Side-chain replacements in a nanobody directed at a DUF192 protein

The nanobody covers a surface made mostly of loops, with a helical stretch alongside, on a DUF192 domain-containing protein from Actinomycetota. All structures, and all judgements of whether binding rises, falls or holds, are computed rather than measured.

Target sequence: MGSRVDGRGVLAGVADGVPVEVAASYRARTRGLLGRDGIAGALLLTPASGVHTFGMRFAIDVAYLDREFRVLAVRTMRPGRLGRPRVRARHVLEAEAGAMARWGLRPGVRVEVRAEGS

Starting nanobody sequence: EVQLVESGGGVVQPGGSLRLSCAASGFTISDYFMAWYRQAAGIERELIASIIALGGTSYVDSVKGRFTISRDNSENTMYLQMNSLRAEDTGLYYCARVDFFGGYRIYWGQGTLVTVSS

This is the structural model for those sequences.
Amino acid sequence: MGSRVDGRGVLAGVADGVPVEVAASYRARTRGLLGRDGIAGALLLTPASGVHTFGMRFAIDVAYLDREFRVLAVRTMRPGRLGRPRVRARHVLEAEAGAMARWGLRPGVRVEVRAEGS
Amino acid sequence: EVQLVESGGGVVQPGGSLRLSCAASGFTISDYFMAWYRQAAGIERELIASIIALGGTSYVDSVKGRFTISRDNSENTMYLQMNSLRAEDTGLYYCARVDFFGGYRIYWGQGTLVTVSS
Repeated sequence: MGSRVDGRGVLAGVADGVPVEVAASYRARTRGLLGRDGIAGALLLTPASGVHTFGMRFAIDVAYLDREFRVLAVRTMRPGRLGRPRVRARHVLEAEAGAMARWGLRPGVRVEVRAEGS
Repeated sequence: EVQLVESGGGVVQPGGSLRLSCAASGFTISDYFMAWYRQAAGIERELIASIIALGGTSYVDSVKGRFTISRDNSENTMYLQMNSLRAEDTGLYYCARVDFFGGYRIYWGQGTLVTVSS
């Protein structure tokens, strides 16, 4: 992914084939999933080291990722919450609540994102 | 340099009102997640009200209906209007900016003391 360029991709590996929206601009990362009633795939905030759910209309699963896109932690967050700091987090992946368990995302798993439209 | 300066604290009787101000410099307040925290003696700071960059507001249950967070973007200032004050509202009040993208970080003001007593 180019730095600060929003885009789309597809997850590979454990969550193979899941569509991913990439939020890299400040505006896209600030908006996140606000204004939506759900998401079918995932949203990647990059770079990001934290997350909040204030103003959200639905609960989400959050994966905190290190610089190599390895999962540091997975949490389900209800709206109106401030995520706990994670010193090594460099990216945040968001999905509908329950999705990351179904995909098998857990600490130690590496998330791979392949860009679309190349 | 990021600076946050609180003002407006003081001594007030139960049932009274105060308006706290947080003057911000070094950044544009409407671009960030901004919050008021409260610290009573012997207790950790607690988030009591927040306003996200897109304008949505949230409150903890103990202050809902009594406190209102707002901002004036032309003055780069955040406010907390506190009505129907109770003895339990006594404490130091801090404004904060919470960053999620360049590392998880909270920027704090120095605090303004609110004392609710007869």

Numbering runs sequentially along each chain and follows no antibody scheme. The covered surface includes target Tyr26, Arg29 and Thr30 in the helix, and Ala48 to His52, Phe54, Leu82 and Pro85 in the loops. Each candidate is made from and compared with the parent sequence, meaning the best design so far, which changes only when a candidate outranks it.

1. The candidate carrying Ile52Trp is predicted to bind more weakly than the parent sequence. In CDR2, Ile52 rests against target His52 and Phe54, whereas tryptophan leaves the binder without a reliable placement. The indole may be too bulky for this space.

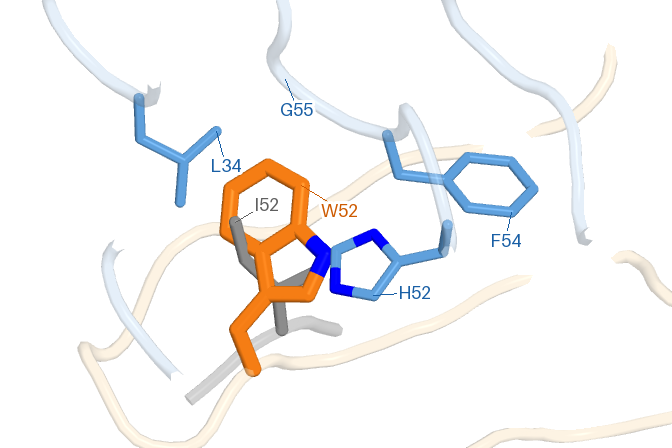
Ile52Trp is shown with the old side chain in gray, the new one in orange, and target Leu34, His52, Phe54 and Gly55 in blue. The close-ups each come from a single predicted structure, whose polar contacts are dashed; the text counts only contacts that most of the models share.

2. Introducing Phe101Tyr decreases the predicted affinity. The CDR3 phenylalanine lies against target Tyr26, Arg29, Thr30 and Ala48. Tyrosine adds only a hydroxyl, yet no dependable complex emerges, so there are no new contacts to explain the loss.

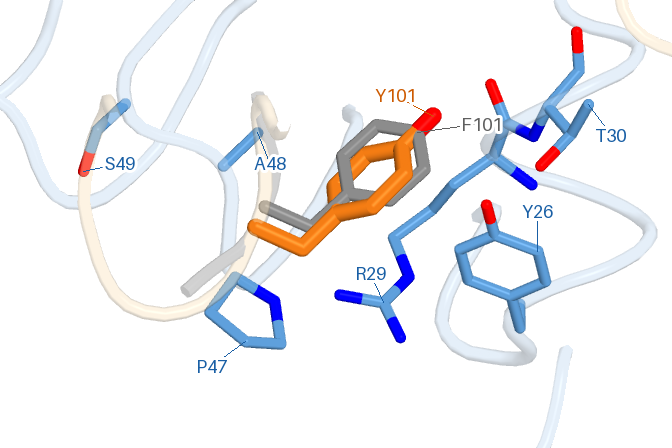
Phe101Tyr is shown with target Tyr26, Arg29, Thr30 and Ala48.

3. If Phe100Leu is introduced, the computed verdict is a large improvement, and this candidate becomes the parent sequence. At this CDR3 position, both residues form backbone hydrogen bonds with target Ser49 and Gly50 and contact Gly50, Val51, His52 and Leu82. Elsewhere, binder Val98 now reaches target Leu82 and binder Tyr104 reaches target Arg84, while binder Ile52 leaves target His52. The smaller leucine plausibly lets CDR3 settle more closely.

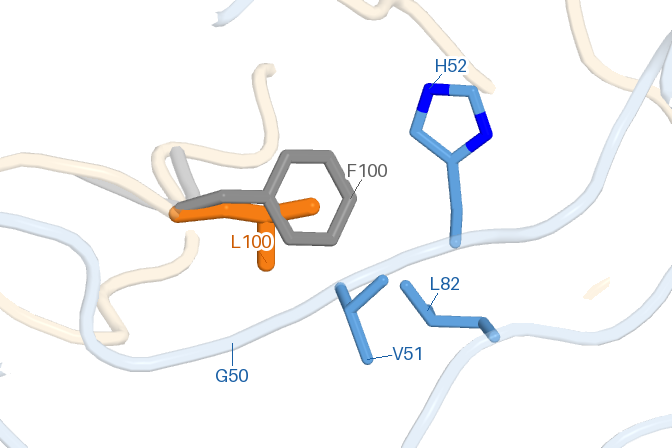
Phe100Leu appears among target Gly50, Val51, His52 and Leu82.

4. With Phe101Tyr on the Leu100 background, the nanobody is predicted to bind about as strongly as the parent sequence, so Phe101 stays. Tyrosine keeps the ring's contacts and adds hydrogen bonding to target Arg29, without evident benefit. The contrast with candidate 2 suggests that tolerance here depends on the neighbouring residue.

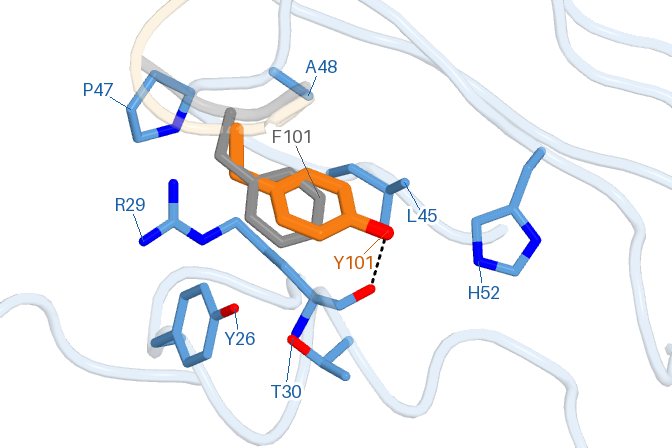
Phe101Tyr is drawn beside target Tyr26, Arg29, Thr30, Leu45 and Ala48.

5. Introducing Tyr104Leu sharply lowers the expected affinity. In CDR3, Tyr104 lies against target Gly50, Arg84 and Pro85 and hydrogen bonds to the backbone of Gly83. The leucine variant cannot be placed with confidence, probably because it lacks the flat ring, the hydroxyl or both.

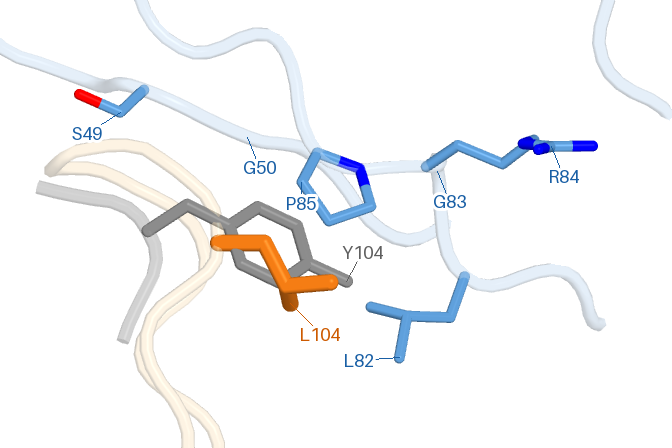
Tyr104Leu is laid onto the earlier design's pose, beside target Gly50, Gly83, Arg84 and Pro85.

6. For Phe33Glu, the prediction is severe impairment. In CDR1, Phe33 contacts target His52 and Phe54, and glutamate yields no credible bound arrangement. Burying a carboxylate against these rings would likely cost hydration while giving up nonpolar contact.

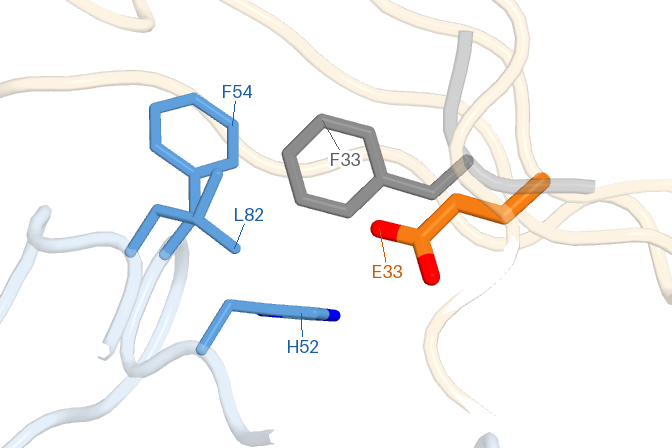
Phe33Glu is shown with target His52, Phe54 and Leu82.

7. The Ile52Thr candidate is modelled as a weaker binder than the parent sequence. In that parent, Ile52 leans on target Leu34, whereas threonine only grazes target His52 and Phe54. Together with the tryptophan result, this suggests a preference for a nonpolar side chain of intermediate size.

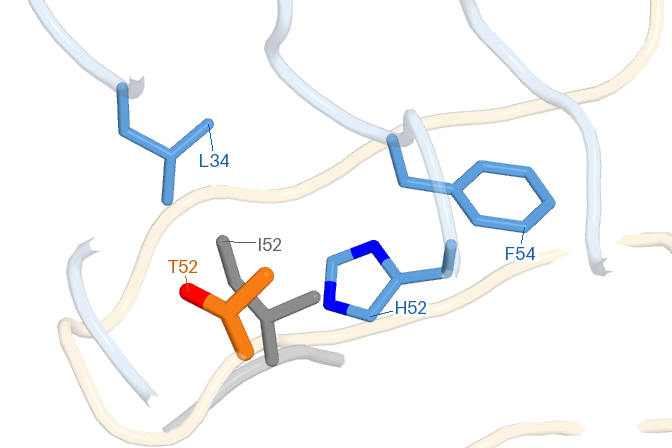
Ile52Thr appears beside target Leu34, His52 and Phe54.

8. Introducing Leu100Thr greatly decreases the predicted affinity. Leucine fits against target Gly50, Val51, His52 and Leu82, but with threonine the binding mode is uncertain. Threonine could in principle make the same backbone hydrogen bonds, so its shorter, more polar side chain is the likely cause.

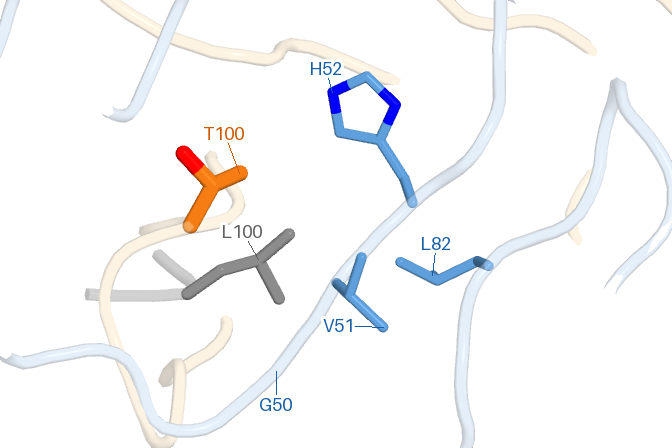
Leu100Thr is superimposed on the earlier design's pose, with target Gly50, Val51, His52 and Leu82.

9. If Val98Met is introduced, computed binding is strongly impaired. The CDR3 valine touches target Leu82, and methionine gives no well-defined complex. A long, flexible side chain may not fit where a compact, branched one does.

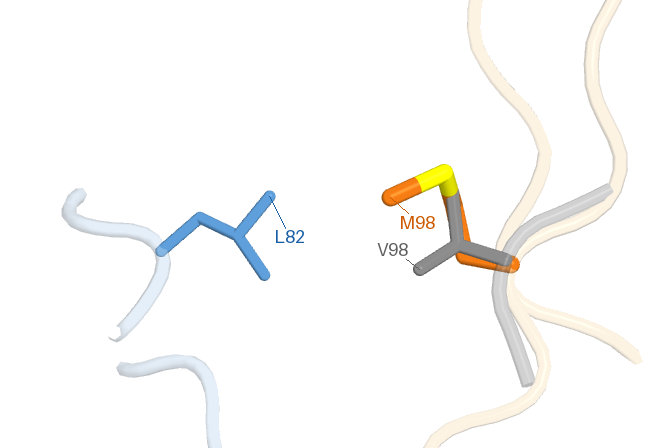
Val98Met is drawn next to target Leu82.

10. The candidate carrying Phe33Ile is expected to bind about as well as the parent sequence and is not carried forward. Isoleucine retains the contacts with target His52 and Phe54, while binder Ser50 and Ile52 also come to touch that phenylalanine. An aromatic ring therefore seems dispensable at position 33.

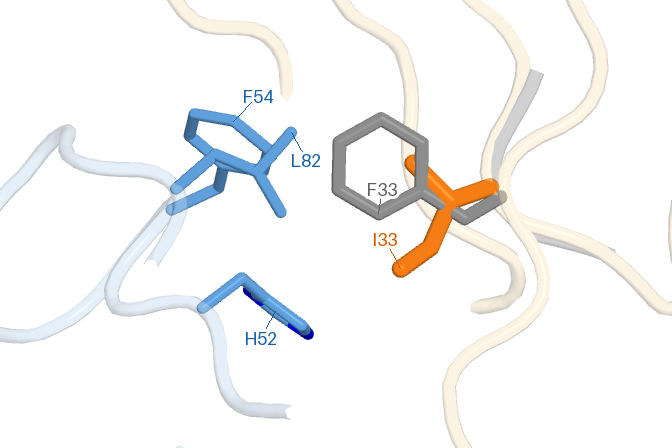
Phe33Ile is shown with target His52, Phe54 and Leu82.

11. Introducing Gly102Glu greatly increases the predicted affinity, and the replacement joins Leu100 in the parent sequence. The CDR3 glycine has no lasting contact with the target. Glutamate forms salt bridges with target Arg4 and Arg29 and rests against Pro47. The gain most likely comes from offering these positively charged side chains a negative partner.

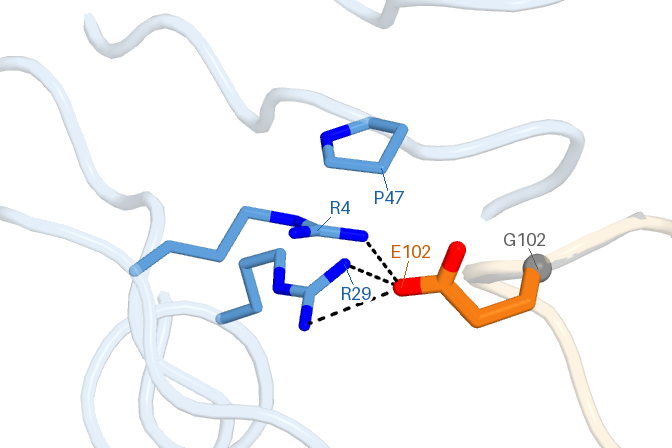
Gly102Glu appears with target Arg4, Arg29 and Pro47.

12. For Val98Ile, the computed verdict is essentially no change, and valine is retained. Both residues contact target Leu82. Unlike methionine, isoleucine branches close to the backbone as valine does, which may explain why its extra carbon is tolerated.

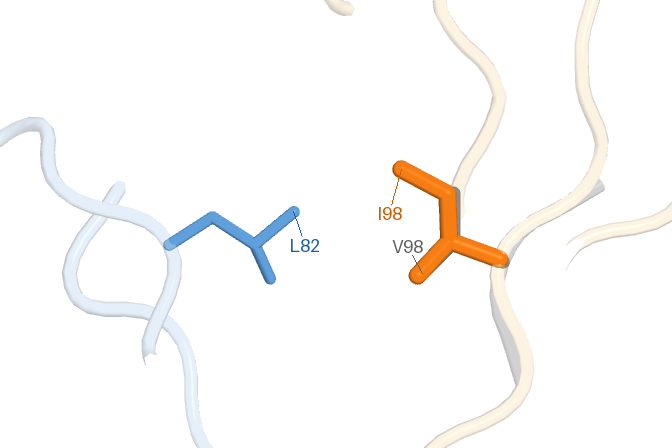
Val98Ile is drawn next to target Leu82.

13. The Phe33Leu candidate is predicted to bind more strongly than the parent sequence and takes its place. Leucine keeps the contacts with target His52 and Phe54. Binder Ser50 and Ile52 gain contact with target Phe54, while binder Leu54 loses target Arg31. Isoleucine at position 33 brings the same gains in an earlier parent without improvement, so they do not by themselves explain the advantage, which may lie in leucine's shape.

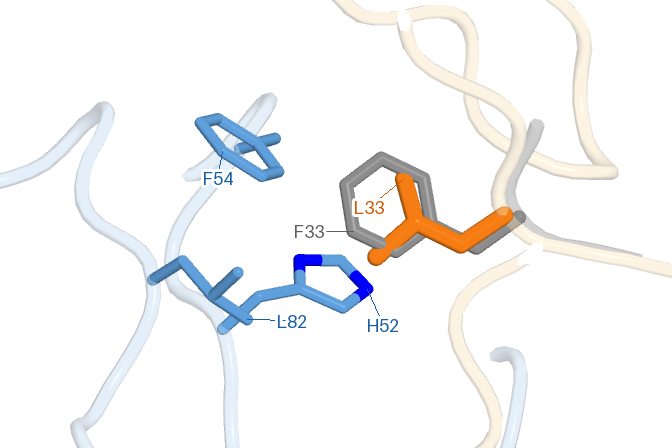
Phe33Leu is shown beside target His52, Phe54 and Leu82.

14. Introducing Leu100Phe, which restores the starting residue, sharply decreases the modelled affinity. The ring touches the same target residues as leucine, but the backbone hydrogen bond with target Gly50 disappears. Binder Phe101 also loses its packing and backbone hydrogen bond with target Ala48, and binder Gly103 its hydrogen bond to target Ser49. Consistent with candidate 3, the larger side chain appears to hold CDR3 away from the target loop.

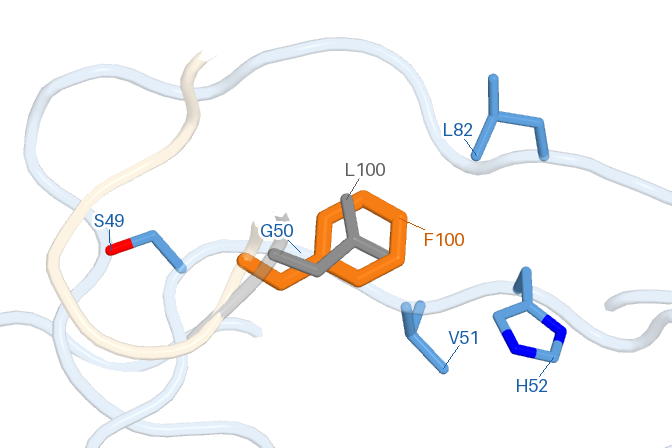
Leu100Phe appears among target Ser49, Gly50, Val51, His52 and Leu82.

15. If Phe101Trp is introduced, predicted binding is about unchanged, and the parent sequence stands. Tryptophan preserves the contacts with target Tyr26, Arg29, Thr30 and Ala48, reaches Leu45 and adds a hydrogen bond to Thr30. As with tyrosine in candidate 4, the new hydrogen bond may merely replace one made with water.

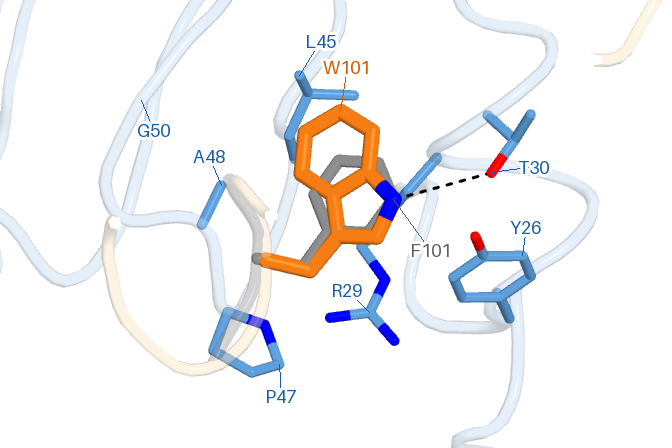
Phe101Trp is drawn with target Tyr26, Arg29, Thr30, Leu45 and Ala48.

16. The candidate carrying Phe101Met is expected to bind more weakly than the parent sequence. Methionine still meets target Tyr26, Arg29 and Thr30, but loses both the packing and the backbone hydrogen bond with Ala48. Binder Tyr104 also parts from target Ser49 and Gly50. A rigid ring at position 101 may therefore help to seat the rest of CDR3.

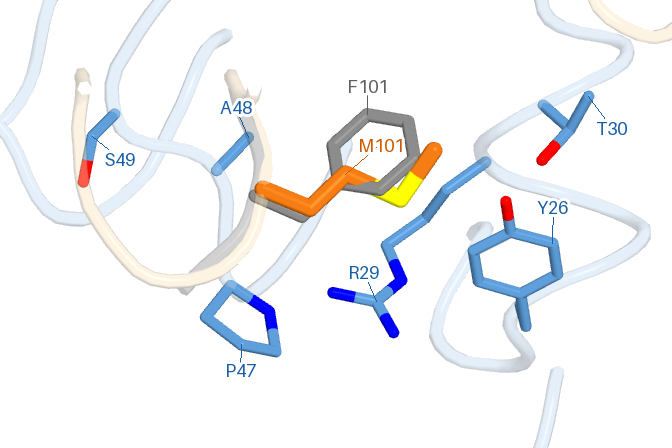
Phe101Met is shown with target Tyr26, Arg29, Thr30, Ala48 and Ser49.

17. Introducing Ser58Ile greatly lowers the computed affinity. Either residue at this CDR2 position contacts target Phe54, and binder Leu54 regains its contact with target Arg31. These contacts do not account for the loss.

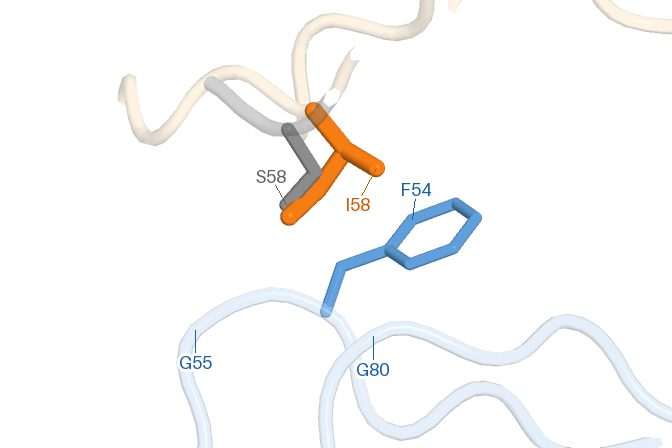
Ser58Ile appears beside target Phe54, Gly55 and Gly80.

The best design overall is candidate 13, which carries Phe33Leu/Phe100Leu/Gly102Glu. Its interface is modelled with confidence, and it is predicted to bind far better than the starting nanobody.

Final nanobody sequence: EVQLVESGGGVVQPGGSLRLSCAASGFTISDYLMAWYRQAAGIERELIASIIALGGTSYVDSVKGRFTISRDNSENTMYLQMNSLRAEDTGLYYCARVDLFEGYRIYWGQGTLVTVSS

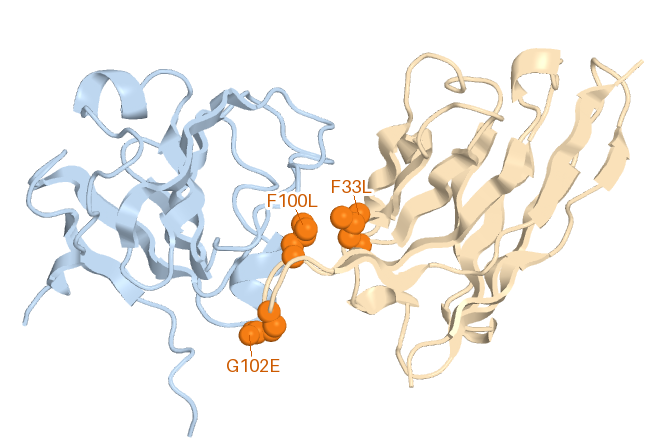
The whole final complex is shown with the target in pale blue, the binder in pale orange and the Phe33Leu/Phe100Leu/Gly102Glu side chains as orange spheres.

Against this target, the predictions favor a CDR3 whose backbone hydrogen bonds along target Ala48 to Gly50. Binder position 100 does best with leucine, which seems to fill the space by target Val51, His52 and Leu82 without displacing the loop. Position 101 favors an aromatic ring against the target helix, with phenylalanine sufficient. Position 102 favors glutamate facing target Arg4 and Arg29, and position 104 favors tyrosine beside target Gly83 to Pro85. Valine and isoleucine serve about equally at position 98. Around target Phe54, the preferred binder residues are leucine at 33, isoleucine at 52 and serine at 58.

The predictions argue against a negative charge at binder position 33, the small polar threonine at 52 or 100, and loss of the ring at 101 or 104. They also disfavor added bulk in the form of tryptophan at 52, isoleucine at 58, methionine at 98 or phenylalanine at 100. Overall, they reward matched shape and complementary charge more consistently than additional contacts alone.